# Editing a minibinder against a bacterial YhcH/YjgK/YiaL family protein

The surface covered by this binder is a patch of strands and neighbouring loops on a bacterial YhcH/YjgK/YiaL family protein. It mixes exposed backbone and hydrophobic side chains with charged residues, including several arginines.

Target sequence: MISGNIHNLGNIRQWLPAPLQEALDCLLTVDFAALRTGRHELRGDDIFFQVIDLTTKPADENRPEVHRNYIDVQFLVHGSERIGFATDDGTNIVAQDLLKERDLLFYQDVRNESWIEMIPGSFAVFFPTDVHRPACMLDAPTPIRKVVVKVKLAQL

Starting binder, 64 residues: MTVDEFLDEYAKKTGEKLKATKYKNKKGQTAYSAQHIESPLKFIEFVENEDGTFTITKNYNISK

A model of the two together, with the target as the first chain:
């Protein structure tokens, strides 16, 4: 897992593989506040992003999840959220398996969960070995706009 | 029919309300991206046909 702020990348960009550099460049250049919600393609299924409007929930109302074929680059446009994360150690009990349909696996729970507080301009990179619990509220349910850039693992 | 009539008919059939945003697709058609209000990870896309009807072109889920 890698976290930062898009307005202060320092050397992060140049230390990343080219497809992840492309994802960060997208975050710098696209006016996501002006875009429609839903899927937008940068390079077909190889790199695309999702613009999402939702209201944050208590952490126990969101399930921890992983993706096997894509890297998530999560980015907050408006509002605030916290995202839980833990290393996938292979011991978590599967709550729902949607890998074939959606590249998505939900766990019942995770151990040793840590938290990232996201503000507008915050980004976080979740690899297939990173369990994440997104869209969790800080103090109260909050409307947010977030972007998830999906980078196909085979592109690395 | 109007977009509002289509959205109302959709809600009547499915029990789910939509929030739709109008745009022009790559073919130059009037299109809509619609997010389900109570299931915000669930989307449809639909286009306005020349005869004033609407066609659902995509139905997909996203991850948050």
């Amino acid at each position: 897992m890698i976290s930062g702020n898009i307005h202060n990348l320092g050397n992060i960009r140049q230390w990343l593989p080219a497809p992840l550099q492309e994802a960060l460049d997208c975050l710098l250049t696209v006016d996501f506040a002006a875009l429609r919600t839903g899927r937008h393609e940068l390079r077909g299924d190889d790199i695309f992003f999702q613009v999402i409007d939702l209201t944050t929930k208590p952490a126990d109302e969101n399930r921890p999840e992983v993706h096997r074929n894509y890297i998530d680059v999560q980015f907050l446009v408006h509002g605030s959220e916290r995202i839980g994360f833990a290393t996938d150690d292979g011991t978590n009990i599967v709550a729902q398996d949607l890998l074939k349909e959606r590249d998505l696996l939900f766990y019942q729970d995770v151990r040793n969960e840590s938290w990232i507080e996201m503000i507008p301009g915050s980004f976080a990179v979740f690899f297939p070995t990173d369990v994440h619990r997104p869209a969790c509220m800080l103090d109260a349910p909050t409307p947010i706009r977030k972007v998830v850039v999906k980078v196909k693992l085979a592109q690395l | 029919m109007t977009v509002d009539e289509f959205l109302d008919e959709y809600a009547k059939k499915t029990g789910e309300k939509l929030k739709a945003t109008k745009y022009k697709n790559k073919k130059g058609q009037t299109a809509y991206s619609a997010q389900h209000i109570e299931s915000p990870l669930k989307f449809i896309e639909f286009v306005e046909n020349e005869d004033g009807t609407f066609t659902i072109t995509k139905n997909y889920n996203i991850s948050k």

All structures and binding changes here were computed from predicted interfaces, and none was measured. Each step edited the baseline, meaning the best design up to that point. Edited residues always belong to the binder.

## Step 1: threonine in place of Ser33, arginine in place of Phe43

Ser33, on the binder's second strand, lay against target Arg36 and hydrogen-bonded to the Thr37 backbone. Phe43, on the third strand, covered target Thr37 and Gly38. As far as predicted binding went, the edits were detrimental, and the baseline stayed.

The variant could not be placed reliably on the target. Arginine may have been unwelcome beside an already positive loop, but the threonine could also have contributed.

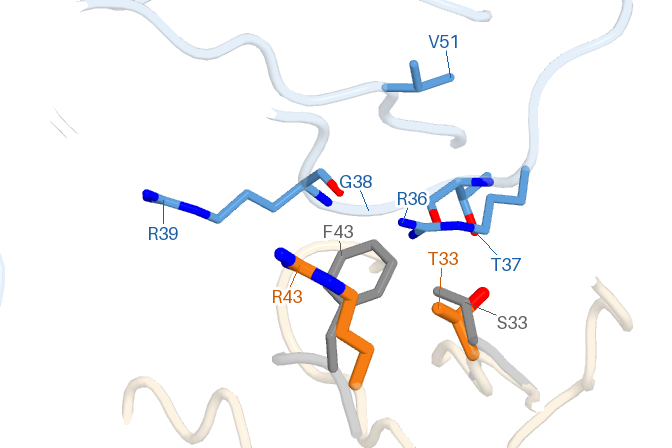
Thr33 and Arg43 are overlaid on the earlier pose near target Arg36, Thr37 and Gly38, with old side chains gray, new ones orange and target residues blue. The close-ups each come from a single predicted structure, whose polar contacts are dashed; the description keeps to bonds found in a majority of the models.

## Step 2: phenylalanine in place of Leu41, isoleucine in place of Asn61

Loop residue Leu41 only grazed target Ile52 and Leu54, while Asn61, on the fourth strand, rested against target Arg102. Relative to the baseline, modelled binding persisted about unchanged, and neither edit was kept.

Phe41 settled against Ile52 and Leu54, and Ile61 still met Arg102. Elsewhere, binder Lys19 gained a salt bridge to target Asp53, Ser63 switched its hydrogen bond from target Lys150 to the Arg102 backbone, and Lys64 left target Leu54. Gains and losses may have cancelled.

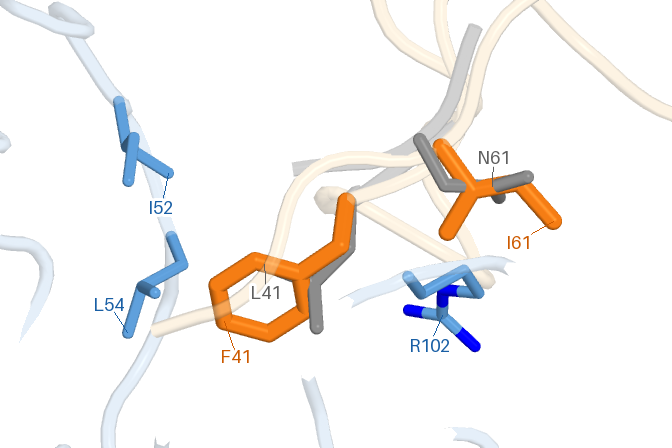
Phe41 and Ile61 are shown with target Ile52, Leu54 and Arg102.

## Step 3: alanine in place of Glu45, aspartate in place of Asn61, glutamine in place of Ser63

Glu45, on the third strand, formed a salt bridge with target Arg36. Asn61 touched target Arg102, and Ser63, in the binder's tail, hydrogen-bonded to target Lys150. The edits were predicted to render the binder far less potent and were dropped.

No dependable bound arrangement emerged. Alanine cannot form a salt bridge, and glutamine may have been too long to replace serine, though neither effect was isolated.

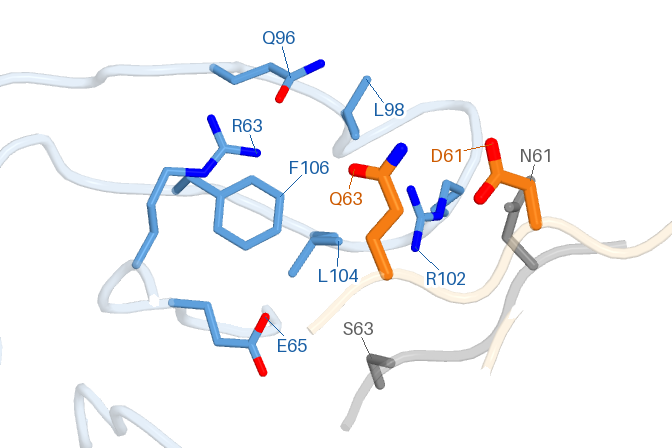
Gln63 and Asp61 are overlaid on the earlier pose near target Glu65, Arg102 and Leu104.

## Step 4: glutamate in place of Asn61, threonine in place of Ser63

Asn61 offered no charge to its neighbour, target Arg102, and Ser63 engaged only target Lys150. The variant was expected to bind more strongly than the baseline, and both edits were carried forward.

Glu61 kept the contact with Arg102 and added a salt bridge. Thr63 preserved the hydrogen bond while also meeting target His67 and Leu104, as threonine offers a methyl group alongside its hydroxyl. Either edit could explain the gain, since each added an interaction without surrendering one.

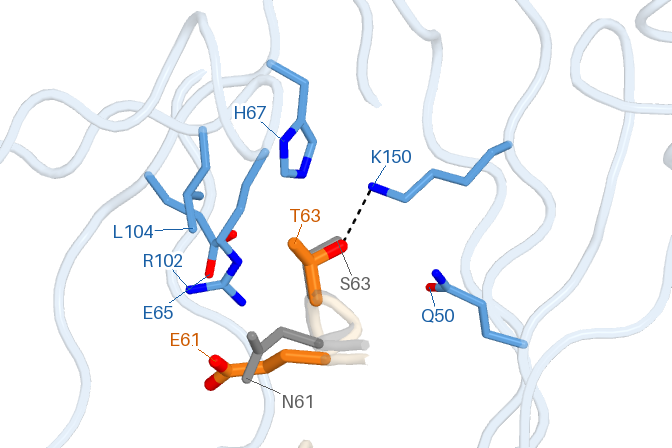
Glu61 and Thr63 are shown with target His67, Arg102, Leu104 and Lys150.

## Step 5: methionine in place of Gln35, arginine in place of Lys64

Gln35, on the second strand, lay against target Asp53 and hydrogen-bonded to its backbone. Terminal Lys64 touched target Leu54, Pro134 and Ala135, with hydrogen bonds to target Asn62 and Gln74. With these edits, the binder was computed to bind far more loosely, so the baseline stood.

Its position on the target was uncertain. Methionine lacks glutamine's amide, making a lost hydrogen bond a plausible cause, although this step could not exclude the arginine.

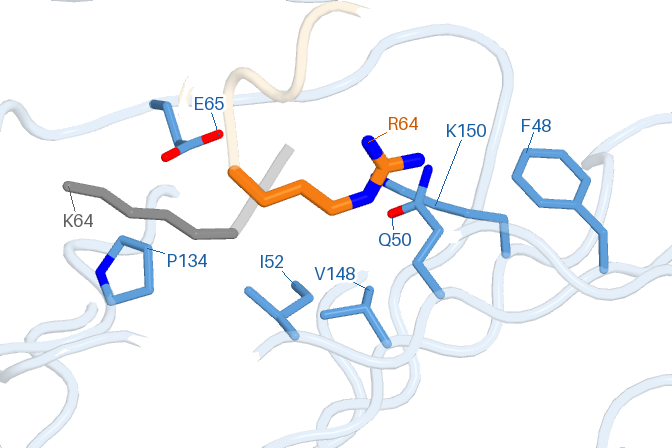
Arg64 is overlaid on the earlier pose near target Ile52, Glu65 and Pro134.

## Step 6: tyrosine in place of Phe43, lysine in place of Glu61

Phe43 covered target Thr37 and Gly38, and Glu61 paired with target Arg102. The binder's predicted grip was greatly loosened by the edits, which were discarded.

There was no trustworthy complex to inspect. Lysine probably turned attraction to Arg102 into repulsion, and tyrosine's hydroxyl may have fitted poorly against the loop.

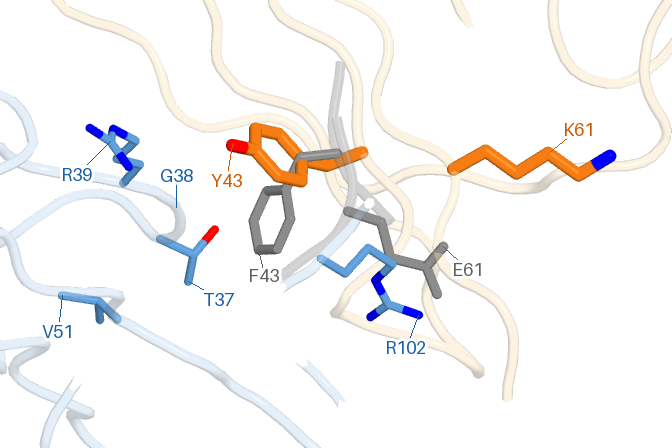
Tyr43 and Lys61 are overlaid on the earlier pose near target Thr37, Gly38 and Arg102.

## Step 7: methionine in place of Glu61, arginine in place of Lys64

Glu61 held the salt bridge to target Arg102, while Lys64 lay against target Leu54, Pro134 and Ala135. For predicted binding, the edits were roughly neutral, and the baseline was retained.

Met61 touched Arg102 without the salt bridge. Arg64 kept the hydrogen bonds to target Asn62 and Gln74 and the Pro134 contact, but approached the like charge of target Lys57. The bridge thus seemed dispensable here, and tolerance of Arg64 pointed to Met35 as the likelier problem in step 5.

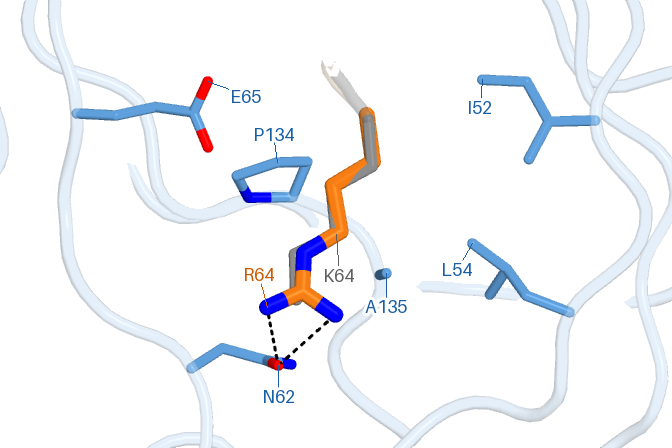
Arg64 is shown with target Leu54, Asn62, Pro134 and Ala135.

## Step 8: leucine in place of Pro40, asparagine in place of Phe43, glutamine in place of Glu45

Loop residue Pro40 rested on target Leu54, Phe43 covered target Thr37 and Gly38, and Glu45 paired with target Arg36. Relative to the baseline, computed binding deteriorated sharply, and nothing was kept.

The variant found no convincing placement. Losing a rigid proline, an aromatic face and a charge together may have removed too much support.

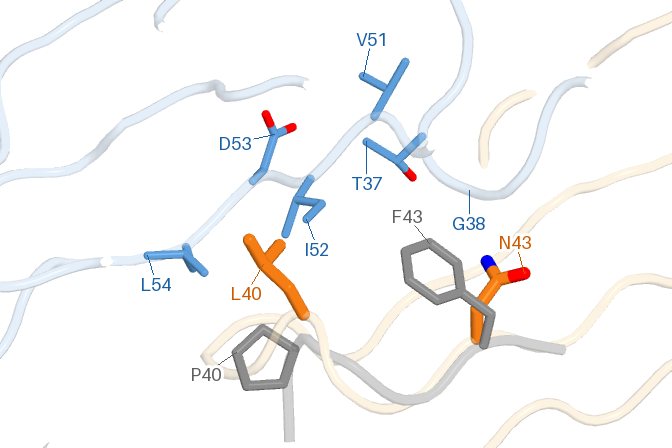
Leu40 and Asn43 are overlaid on the earlier pose near target Thr37, Gly38 and Leu54.

## Step 9: isoleucine in place of Leu41, methionine in place of Tyr60, valine in place of Ile62

Leu41 brushed target Ile52 and Leu54. Tyr60, on the fourth strand, lay along target Arg39 and hydrogen-bonded to its backbone. Ile62 touched target Gln50 and Ile52, and its backbone bonded to target Arg102. The edits were predicted to leave the binder much less potent and were rejected.

No reliable contacts could be read. Methionine lacks tyrosine's ring and hydroxyl, a plausible cost that could not be separated from the other edits.

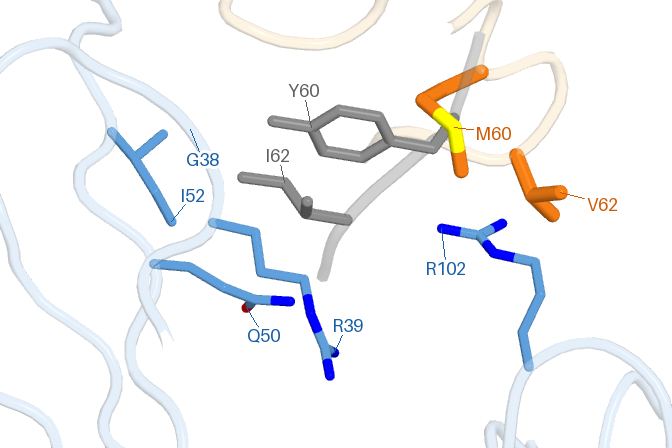
Met60 and Val62 are overlaid on the earlier pose near target Arg39, Gln50 and Ile52.

## Step 10: histidine in place of Gln35, tryptophan in place of Thr63

Gln35 bonded to the backbone of target Asp53, while Thr63 met target His67, Leu104 and Lys150. The variant was expected to show far weaker binding than the baseline and was set aside.

Its binding mode was unresolved. Tryptophan may have been too bulky for threonine's site, and histidine may not have reproduced glutamine's reach.

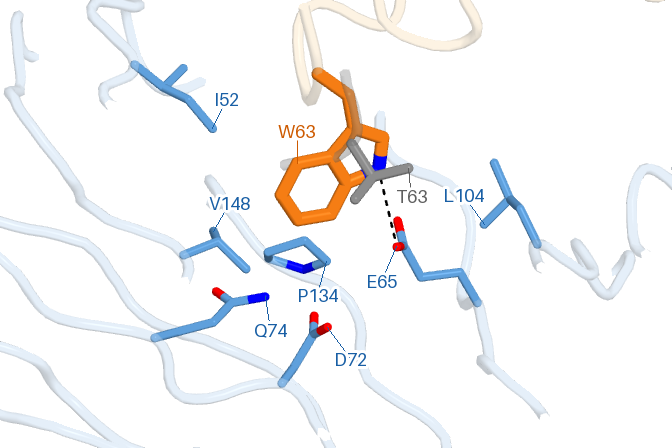
Trp63 is shown with target Glu65, Gln74, Leu104 and Pro134.

## Step 11: lysine in place of Gln35, methionine in place of Glu61

Gln35 engaged target Asp53, and Glu61 paired with target Arg102. So edited, the binder was modelled as binding far more loosely, and the baseline held.

No credible complex formed. Since Met61 had been tolerated in step 7, Lys35 was the likelier cause. Lysine looks attractive beside an aspartate, but the existing hydrogen bond went to the backbone, where geometry probably mattered more than charge.

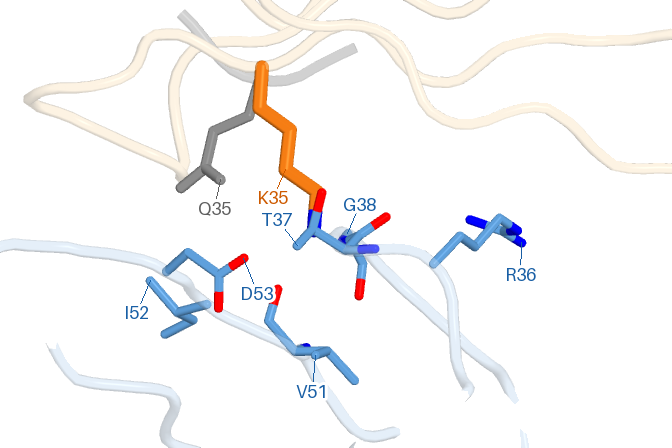
Lys35 is overlaid on the earlier pose near target Thr37, Ile52 and Asp53.

## Step 12: glutamate in place of Gln35, asparagine in place of Leu41

Gln35 supplied an amide to the backbone of target Asp53, and Leu41 skimmed target Ile52 and Leu54. The edits greatly loosened the binder's computed grip and were abandoned.

Placement was again doubtful. Glutamate resembles glutamine in shape, but its charged side chain cannot donate a hydrogen bond and may have repelled Asp53. The asparagine's share remained unknown.

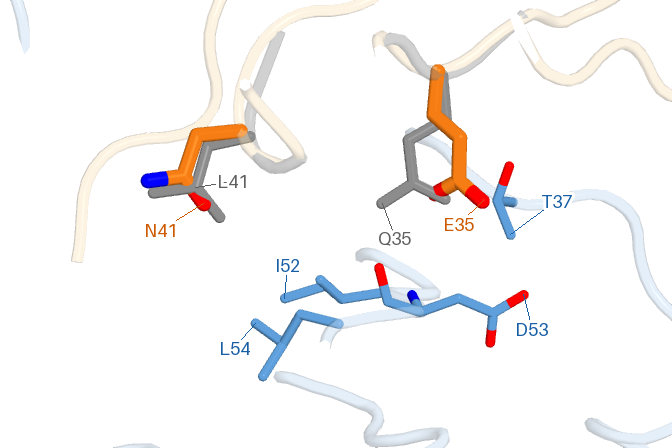
Glu35 and Asn41 are overlaid on the earlier pose near target Ile52, Asp53 and Leu54.

## Step 13: glutamate in place of Leu41, serine in place of Thr63

Leu41 sat at the fringe of target Ile52 and Leu54, while Thr63 touched target His67 and Leu104 and bonded to Lys150. In terms of predicted binding, the edits were detrimental and were not adopted.

Ser63 kept the hydrogen bond but lost the packing, and Glu41 scarcely reached Ile52. Binder Ile62 also lost its backbone bond to target Arg102, and Lys64 left target Pro134. This suggested that threonine's methyl helped seat the tail, though Glu41 may have contributed to the loss.

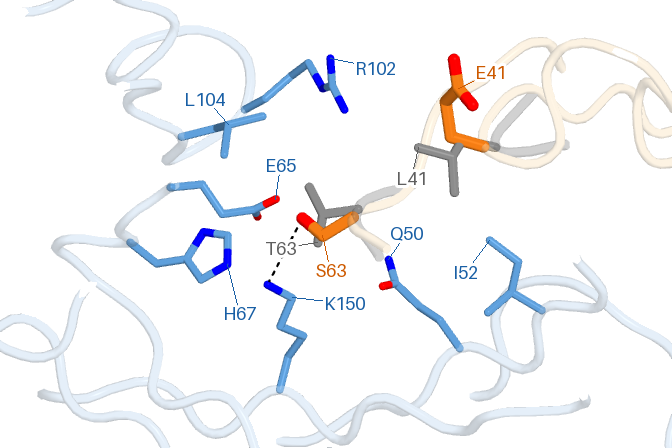
Glu41 and Ser63 are shown with target Ile52, His67, Leu104 and Lys150.

## Step 14: phenylalanine in place of Pro40, isoleucine in place of Leu41, leucine in place of Phe43

Pro40 met target Leu54, Leu41 grazed target Ile52 and Leu54, and Phe43 covered target Thr37 and Gly38. Modelled binding deteriorated greatly against the baseline, which remained in place.

Although all three replacements were hydrophobic, no clear bound position emerged. Shape probably mattered, whether proline's constraint on the loop or phenylalanine's flat face.

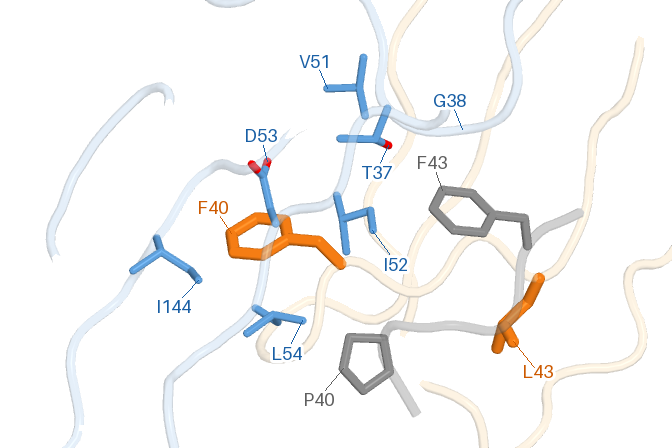
Phe40 and Leu43 are overlaid on the earlier pose near target Thr37, Gly38 and Leu54.

## Step 15: serine in place of Thr21, aspartate in place of Ser33, tryptophan in place of Phe43

Thr21, on the first strand, and Ser33 both touched target Arg36. Ser33 also bonded to target Thr37, which Phe43 covered along with Gly38. The edits were predicted to make the binder far less potent and were dropped.

The complex was too uncertain to interpret. Any attraction between aspartate and Arg36 may have been outweighed by a lost hydrogen bond or an oversized ring.

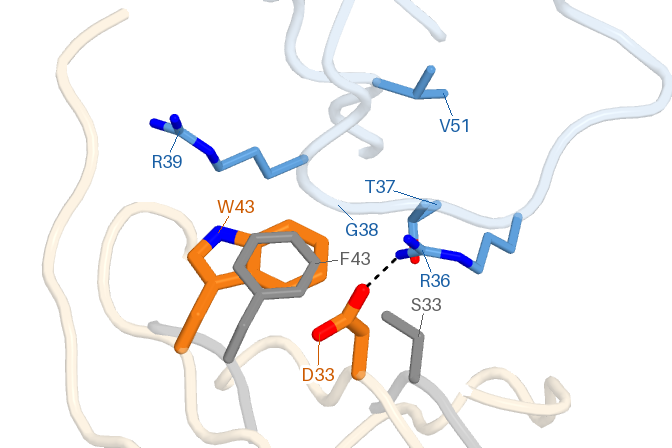
Asp33 and Trp43 are shown with target Arg36, Thr37 and Gly38.

## Step 16: histidine in place of Phe43, lysine in place of Glu61

Phe43 presented a nonpolar ring to target Thr37 and Gly38, and Glu61 a negative charge to target Arg102. The variant was expected to bind far more weakly than the baseline and was discarded.

As in step 6, no reliable placement was found. Both variants combined a more polar ring with lysine beside Arg102, so these two possible causes remained entangled.

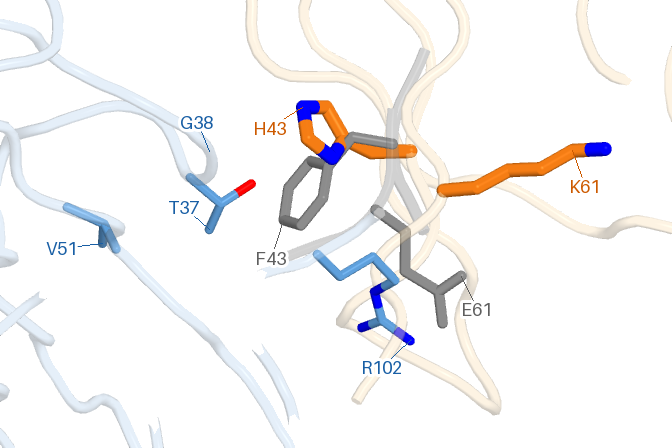
His43 and Lys61 are overlaid on the earlier pose near target Thr37, Gly38 and Arg102.

## Step 17: glutamine in place of Glu38, threonine in place of Ile62

Loop residue Glu38 had no consistent partner on the target. Ile62 touched target Gln50 and Ile52 and bonded through its backbone to target Arg102. With these edits, the binder was predicted to bind more tightly, and it became the baseline.

Gln38 likewise made no lasting contact. Thr62 kept Gln50 and the backbone bond but lost Ile52, and binder Lys64 left target Leu54. These contacts did not explain the gain.

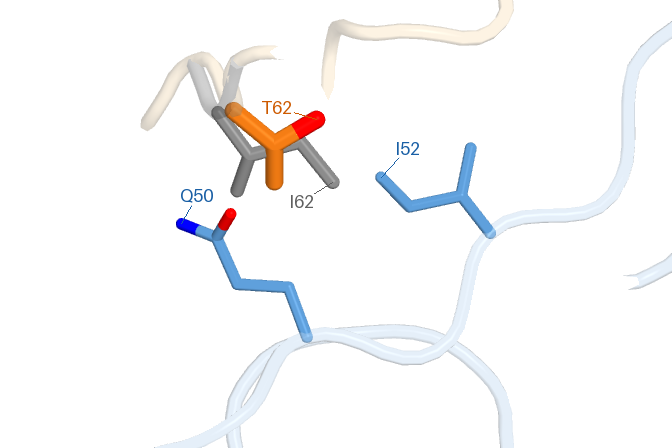
Thr62 is shown with target Gln50 and Ile52.

## Step 18: lysine in place of Leu41, isoleucine in place of Thr62, leucine in place of Lys64

Leu41 brushed target Ile52 and Leu54, and Thr62 met target Gln50 and Arg102. Lys64 touched target Pro134 and Ala135 and bonded to target Asn62 and Gln74. The binder's modelled grip was tightened, and all three edits were kept.

Ile62 regained Ile52, which Lys41 hardly reached. Leu64 lay against Ile52 and Pro134, its backbone now bonding to target His67 and His132. Binder Thr63 gained backbone bonds to target Gln50 and Lys150 but left His67, and Gln35 lost its packing against target Asp53. A more hydrophobic tail may have seated its backbone better, though no edit was isolated.

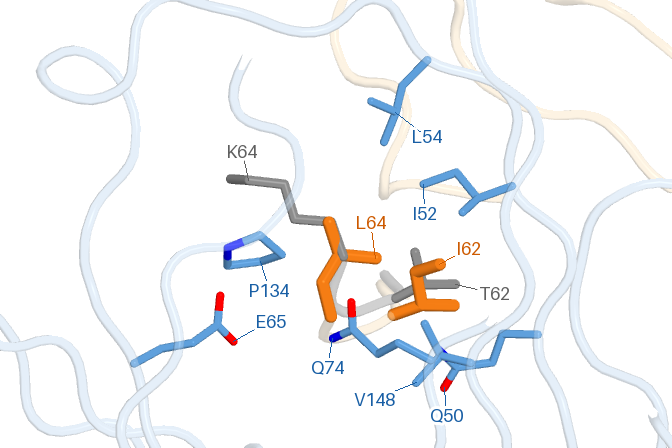
Ile62 and Leu64 are shown with target Gln50, Ile52 and Pro134.

## The resulting design

The best design came from step 18 and was predicted to bind far better than the start, with a confidently modelled interface. It carried glutamine in place of Glu38, lysine in place of Leu41, glutamate in place of Asn61, threonine in place of Ser63 and leucine in place of Lys64.

Final sequence: MTVDEFLDEYAKKTGEKLKATKYKNKKGQTAYSAQHIQSPKKFIEFVENEDGTFTITKNYEITL

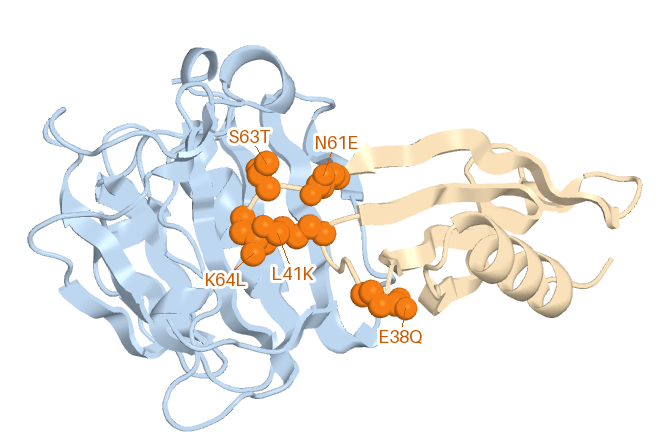
The final complex shows the target in pale blue and the binder in pale orange, with side chains that differ from the start as orange spheres.

## What this target wants from a binder

Along the target's Arg36 to Arg39 stretch, the predictions favored retaining binder Thr21, Tyr23 and Ser33 against Arg36, the flat, nonpolar Phe43 over Thr37 and Gly38, and Tyr60 beside Arg39. They also favored the neutral amide of Gln35 at the backbone of target Asp53, and Pro40 against target Leu54. The salt bridge from binder Glu45 was absent from the final interface.

At the binder's end, they favored a long side chain such as Glu61 beside target Arg102, the small, hydroxyl-bearing Thr63 by target Leu104 and Lys150, and hydrophobic Ile62 and Leu64 around target Ile52, although threonine also served at position 62. Binder position 41 appeared peripheral.

Because edits always came in groups, these preferences remain inferences. On that evidence, the predictions argued against replacing binder Gln35 or Phe43, putting lysine at position 61, or crowding position 63 with a large side chain.